A phenylalanine, surrounded by nonpolar side chains from the binder, was the most distinctive residue of the site on the target, a YfbU family protein from Parabacteroides goldsteinii.

Target sequence: MANKTYIYNSNVNIMEDIITLTAKERLSYALQLRILEKLSPDDDTLKNLKTAIEEGYTIHYQDLFEILSNELSLEDCRFVLDVLEMYRGLIFSALQINETDIVNKVKFRGFDFNDNLEARMASYARYFVFDLRRYDEIKTNSNGDFSSHMIMQNKYQRMLSIWKEYEYMVRYHLSKEQIESILNA

Starting binder sequence: MDFDDDGFYDGFNREEADEFFRLLLQLYRRARDEGNAAFEAAFYREAVRFLRDTDMEEYRDLLDE

All structures and binding effects here were computed and await experimental confirmation. The minibinder had 65 residues, and every higher residue number belongs to the target. Its first helix laid Phe20, Leu23, Leu24 and Leu27 against that phenylalanine, Phe92. Its second added Phe43 and ran along a highly charged stretch of the target, Arg133 to Glu137. Each design was built on and compared with the template, the best binder so far.

The first design put arginine in place of Asp5, tryptophan in place of Tyr9 and glutamine in place of Arg30. The two loop residues had lacked steady contacts, while Arg30, on the first helix, had hydrogen-bonded to the backbone of Leu95 and Gln96. This variant was a stronger predicted binder and became the template. Gln30 kept the Leu95 bond, Trp9 grazed Glu85 and Arg88, and Arg5 stayed free. No single swap could be credited.

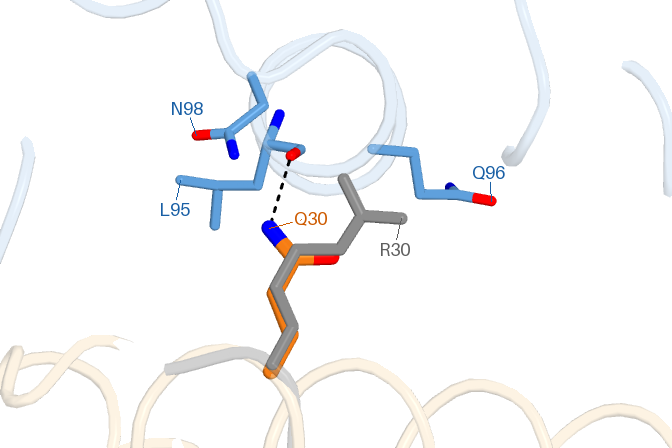
Glutamine (orange) in place of Arg30 (gray), with target Leu95, Gln96 and Asn98 (blue). Here and below, any dashes link polar atoms that lie close in one sampled model; the description keeps to bonds found in a majority of the models.

Next came proline in place of Phe3, tyrosine in place of Phe8 and valine in place of Ala42. In the loop, Phe3 had rested on Leu81 and Phe8 on Phe128 and Tyr135; Ala42, on the second helix, had met Asp136. In modelled binding, the variant underperformed the template. Val42 added Glu137, but both loop positions made only glancing contacts and binder Glu46 lost Tyr135, losses that probably outweighed the gain.

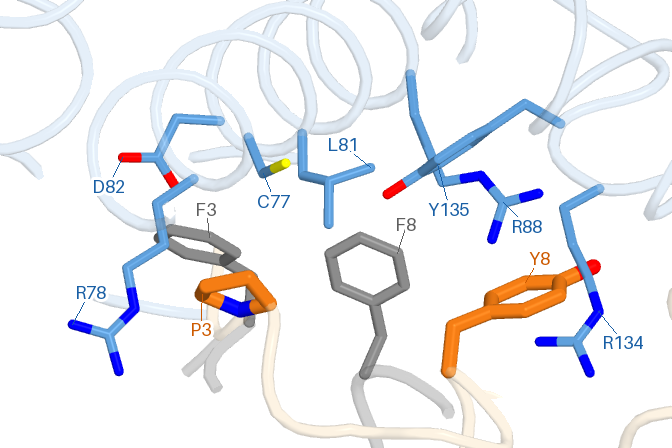
Tyrosine and proline in place of Phe8 and Phe3, with target Arg78, Leu81 and Tyr135.

Leucine in place of Phe3 and histidine in place of Gln30 altered the partners of Leu81 and Leu95. The model said the interface weakened. Leu3 found no steady partner and His30 only brushed Leu95 and Asn98, so lost packing or the lost backbone bond could have been responsible.

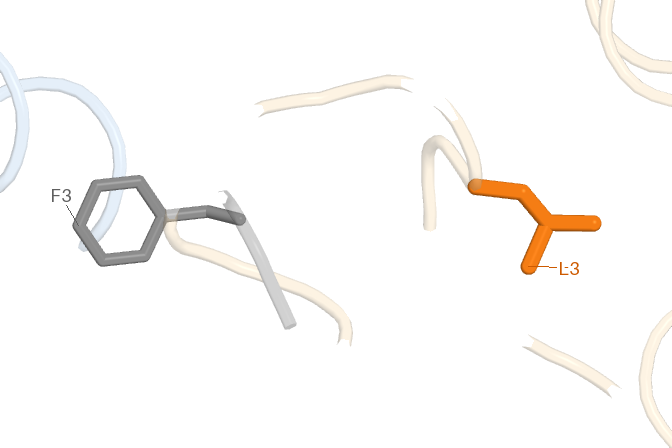
Leucine in place of Phe3, with the old binder overlaid on the new pose.

Glutamine in place of Phe3, the neighbour of Leu81, accompanied tyrosine in place of Asp6, an unengaged loop residue. The pair appeared to leave predicted binding about the same, and the template was retained. Gln3 skimmed Tyr168 and Tyr6 remained free, suggesting that the Leu81 contact was dispensable.

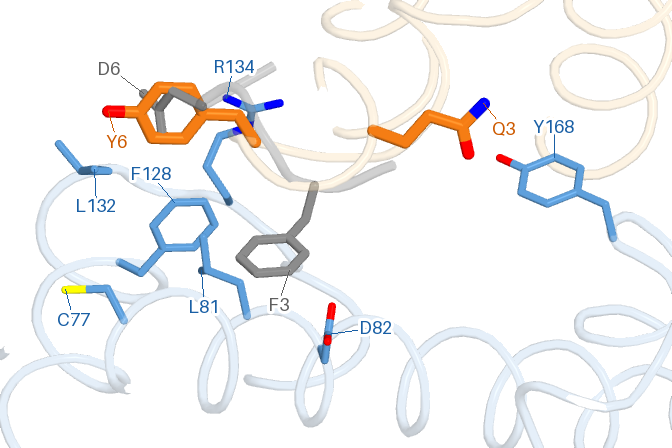
Glutamine and tyrosine in place of Phe3 and Asp6, with target Leu81, Arg134 and Tyr168.

Another design carried tyrosine in place of Met1, which had touched Tyr168, and valine in place of Glu46. From the second helix, Glu46 had formed a salt bridge with Arg88 and hydrogen bonds to the backbone of Tyr135 and Asp136. By the model's reckoning, this was a weaker binder. Tyr1 reached Arg78 and Asp82, but apparently could not compensate for the polar bonds that valine's side chain cannot make.

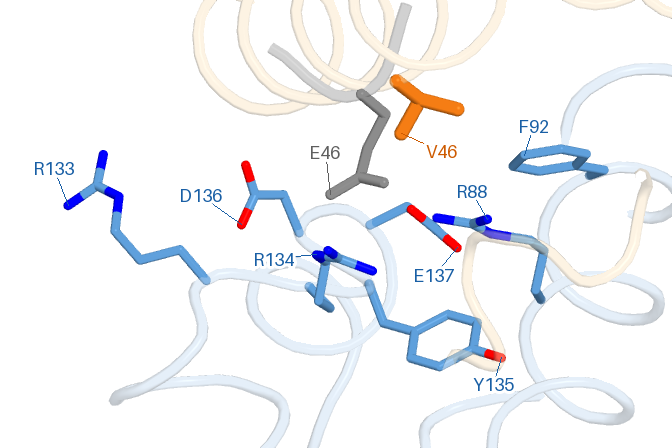
Valine in place of Glu46, with target Arg88, Tyr135 and Asp136.

Histidine in place of Gln26, which had grazed Gln96 from the first helix, came with tyrosine in place of Ala42, beside Asp136. The computed verdict was greatly reduced binding. His26 changed little. Tyr42 hydrogen-bonded to Arg88 and Glu137, but the binder shifted, and its Phe39, Phe43 and Glu46 all gave up contacts. The ring was probably too bulky for this position.

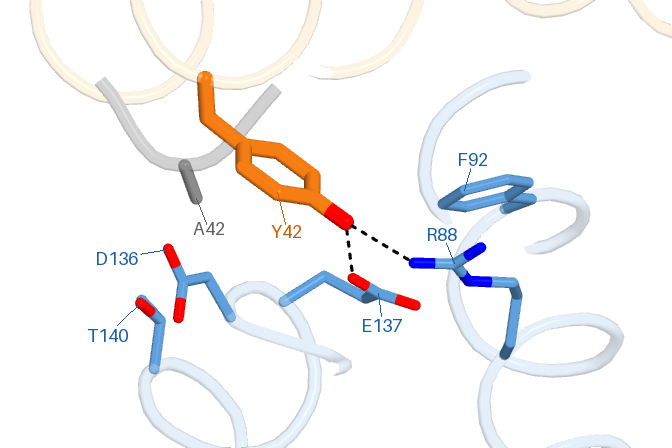
Tyrosine in place of Ala42, with target Arg88, Asp136 and Glu137.

Proline in place of Phe8, the partner of Phe128 and Tyr135, was combined with phenylalanine in place of the unengaged Tyr28 and leucine in place of Phe39. On the second helix, Phe39 had spanned Leu95, Glu137, Thr140 and Asn141. The result was a weaker predicted binder. Leu39 reached only Leu95 and Thr140, Pro8 and Phe28 held nothing, and binder Phe3 left Leu81, pointing to lost aromatic packing.

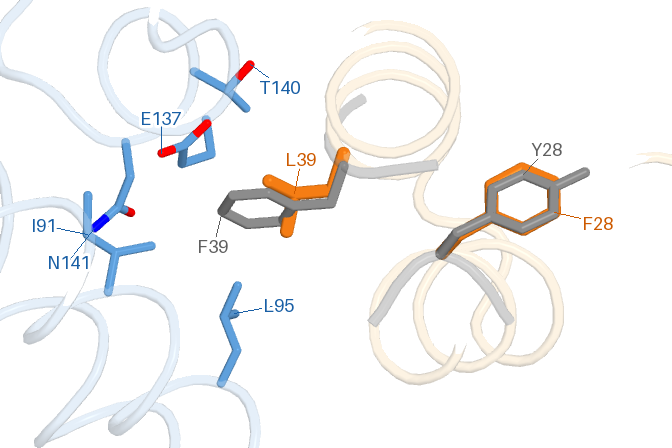
Leucine and phenylalanine in place of Phe39 and Tyr28, with target Leu95, Thr140 and Asn141.

The following design had isoleucine in place of Phe12, serine in place of Phe39 and lysine in place of Phe43. Loop residue Phe12 had touched Tyr168, and the other rings had shared Leu95 and Glu137. Its predicted binding fell far below the template's. No reliable bound arrangement emerged, plausibly because polar side chains could not cover the nonpolar patch.

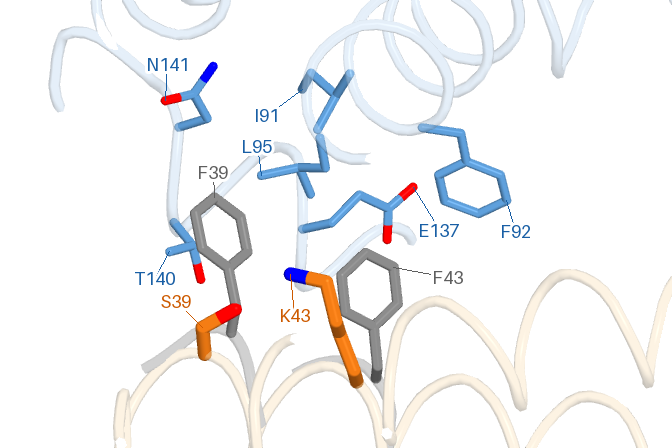
Serine and lysine in place of Phe39 and Phe43, overlaid on the earlier pose near target Phe92 and Leu95.

Tyrosine in place of Gln26 and methionine in place of Leu27 changed the neighbours of Gln96 and Phe92. According to the model, the interface weakened. Both new residues lay against Gln96, and Met27 also met Phe92 and Leu95, but binder Phe20 lost Phe92. Packing at the edge may have come at the centre's expense.

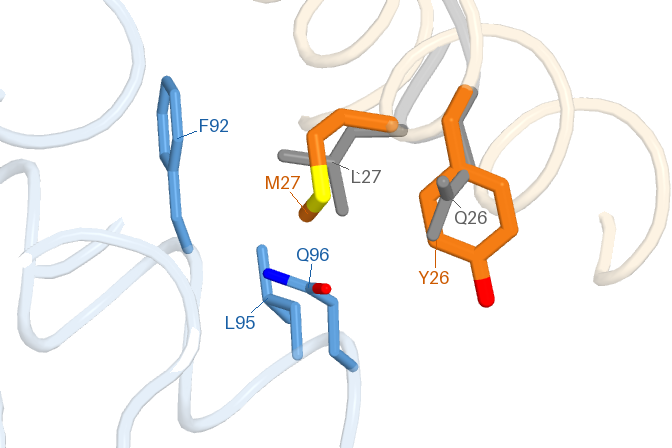
Methionine and tyrosine in place of Leu27 and Gln26, with target Phe92, Leu95 and Gln96.

Glutamate in place of Phe3, beside Leu81, was paired with leucine in place of Glu19, which had met Met169 from the first helix. The swaps appeared to impair predicted binding severely. The binder could not be placed with confidence, so contacts offered no explanation.

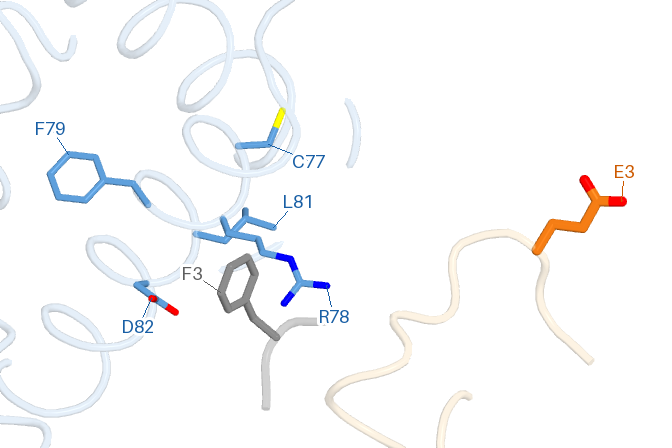
Glutamate in place of Phe3, overlaid on the earlier pose near target Leu81 and Asp82.

Serine in place of Gln30, asparagine in place of Ala42 and valine in place of Glu46 replaced partners of Leu95, Asp136 and Arg88, respectively. The model reckoned this a far weaker binder and settled on no dependable complex. Removing hydrogen bonds to the target's backbone from both helices was a possible cause.

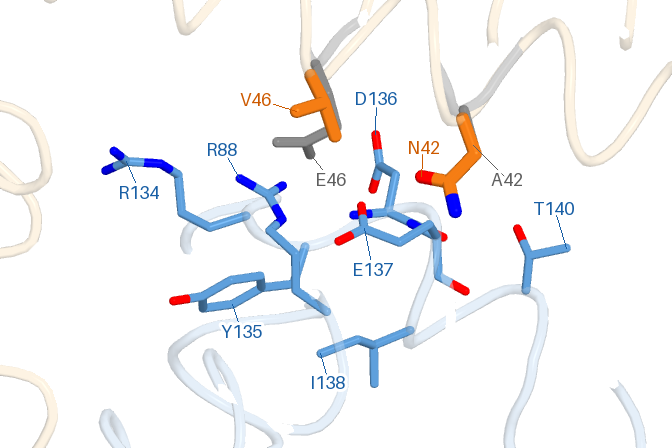
Valine and asparagine in place of Glu46 and Ala42, overlaid on the earlier pose near target Arg88 and Asp136.

Leucine in place of Phe20, which had lain against Phe92 and Tyr172, joined lysine in place of Glu46, the partner of Arg88. The predicted verdict was sharply reduced binding. The new contacts were uncertain, but a positive charge facing Arg88 and a smaller side chain beside Phe92 could both have contributed.

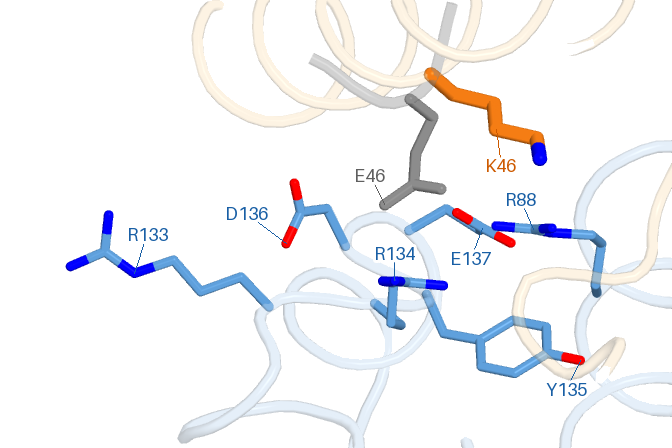
Lysine in place of Glu46, with target Arg88, Tyr135 and Asp136.

Tryptophan in place of Phe3 and tyrosine in place of Glu19 enlarged the residues touching Leu81 and Met169. This variant was predicted to be about as effective as the template, which stayed. Both contacts survived and Trp3 added Arg78, while binder Leu23 lost His173, perhaps an even trade.

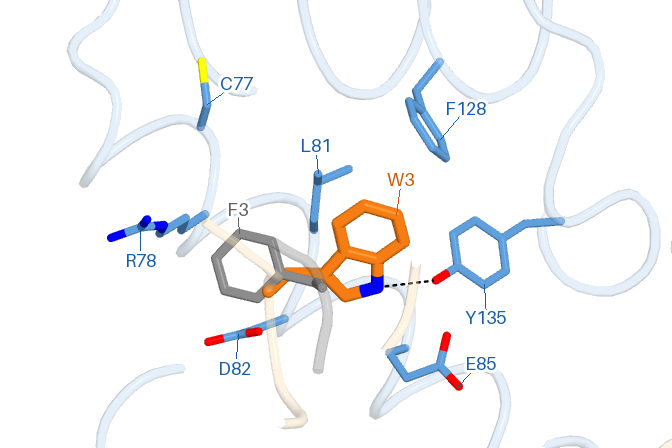
Tryptophan in place of Phe3, with target Arg78 and Leu81.

The second helix then received leucine in place of Phe39, glutamate in place of Phe43 and proline in place of Glu46, where it had held Leu95, Phe92 and Arg88. In computed binding, the design greatly underperformed the template. No trustworthy pose resulted. Charge against a nonpolar surface, a lost salt bridge and proline's tendency to break helices were all plausible causes.

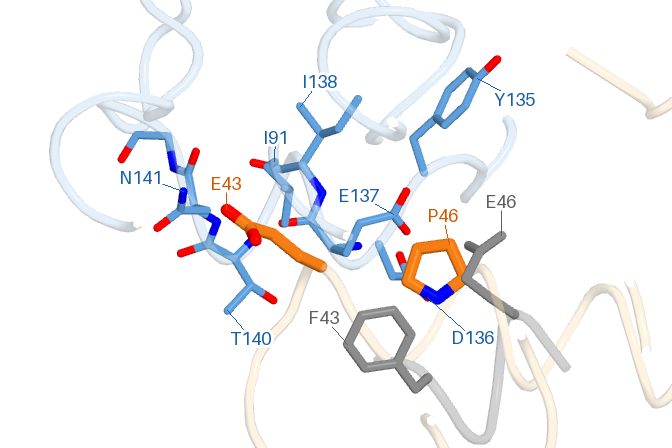
Proline and glutamate in place of Glu46 and Phe43, overlaid on the earlier pose near target Asp136 and Glu137.

The first helix took methionine in place of Glu19, serine in place of Leu23 and phenylalanine in place of Gln30. Glu19 had touched Met169, Leu23 both Phe92 and His173, and Gln30 the Leu95 backbone. The model said the interface weakened greatly. Met19 kept Met169, Ser23 hydrogen-bonded to His173 and Phe30 met Asn98, seemingly poor compensation for the lost Phe92 packing and backbone bond.

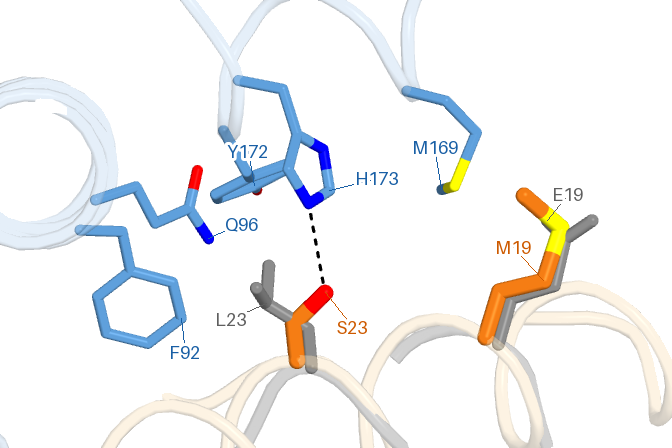
Serine and methionine in place of Leu23 and Glu19, with target Phe92, Met169 and His173.

Histidine went in place of both Phe8, which had rested on Phe128 and Tyr135, and Arg45, which had formed a salt bridge from the second helix to Asp136. The swaps appeared to improve predicted binding and were carried forward. His8 lay against Tyr168, while His45 packed against Arg133 and Asp136 and hydrogen-bonded to the latter. Binder Asp53 lost its salt bridge to Arg134. A largely neutral ring may have suited this arginine-rich stretch, although neither swap was tested alone.

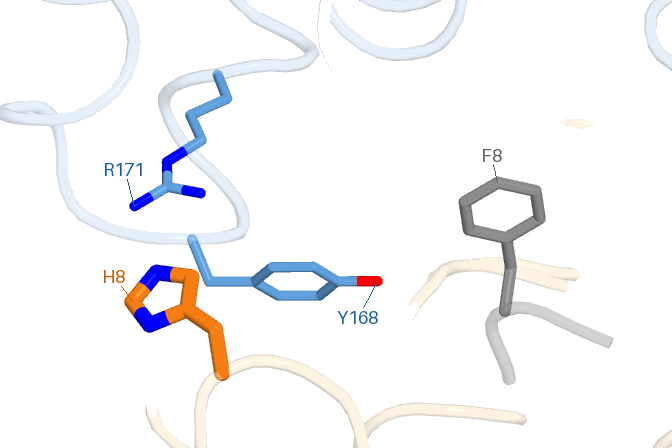
Histidine in place of Phe8, with the old binder overlaid on the new pose near target Tyr168 and Arg171.

Glutamate in place of the unengaged Asp6 was tried with valine in place of Ala42, the neighbour of Asp136. By the model's reckoning, this bound more weakly than the new template. Glu6 gained a salt bridge to Arg134 and Val42 reached Glu137, but binder Phe39, Phe43 and His45 all lost contacts, suggesting that the branched valine crowded the interface.

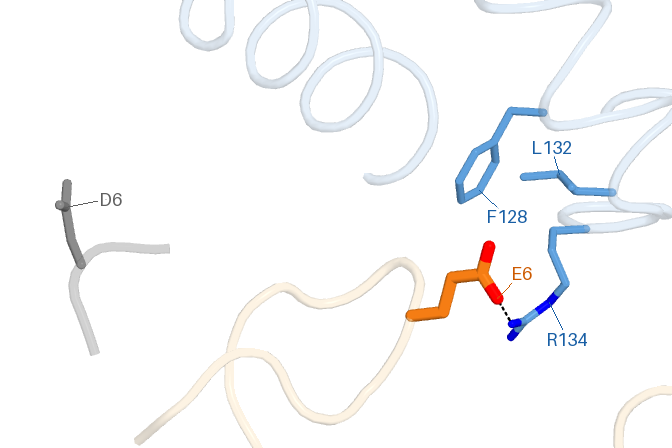
Glutamate in place of Asp6, with the old binder overlaid on the new pose near target Arg134.

The best design overall therefore carried Arg5, His8, Trp9, Gln30 and His45, and was predicted to bind far better than the starting binder.

Final binder sequence: MDFDRDGHWDGFNREEADEFFRLLLQLYRQARDEGNAAFEAAFYHEAVRFLRDTDMEEYRDLLDE

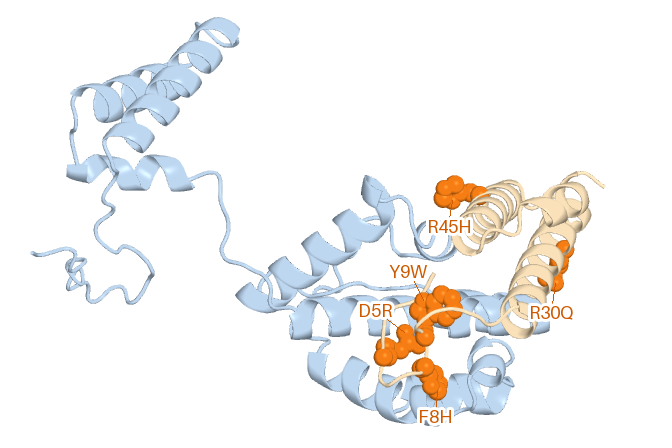
The final complex, with the target pale blue, the binder pale orange and the changed side chains as orange spheres.

The predictions favored large nonpolar side chains around target Phe92 and Leu95, supplied by binder Phe20, Leu23, Leu24, Leu27, Phe39 and Phe43. Beside these, they favored glutamate at 46 to hold Arg88 and the nearby target backbone, a small alanine at 42, and a hydrogen-bond donor such as glutamine at 30. Histidines at 8 and 45 were favored as a pair, while positions 3 and 19 tolerated some variation. Although swaps were always tested in combination, the predictions argued against enlarging Ala42, replacing Glu46, or putting smaller or polar residues in the nonpolar cluster, even when new contacts appeared in exchange.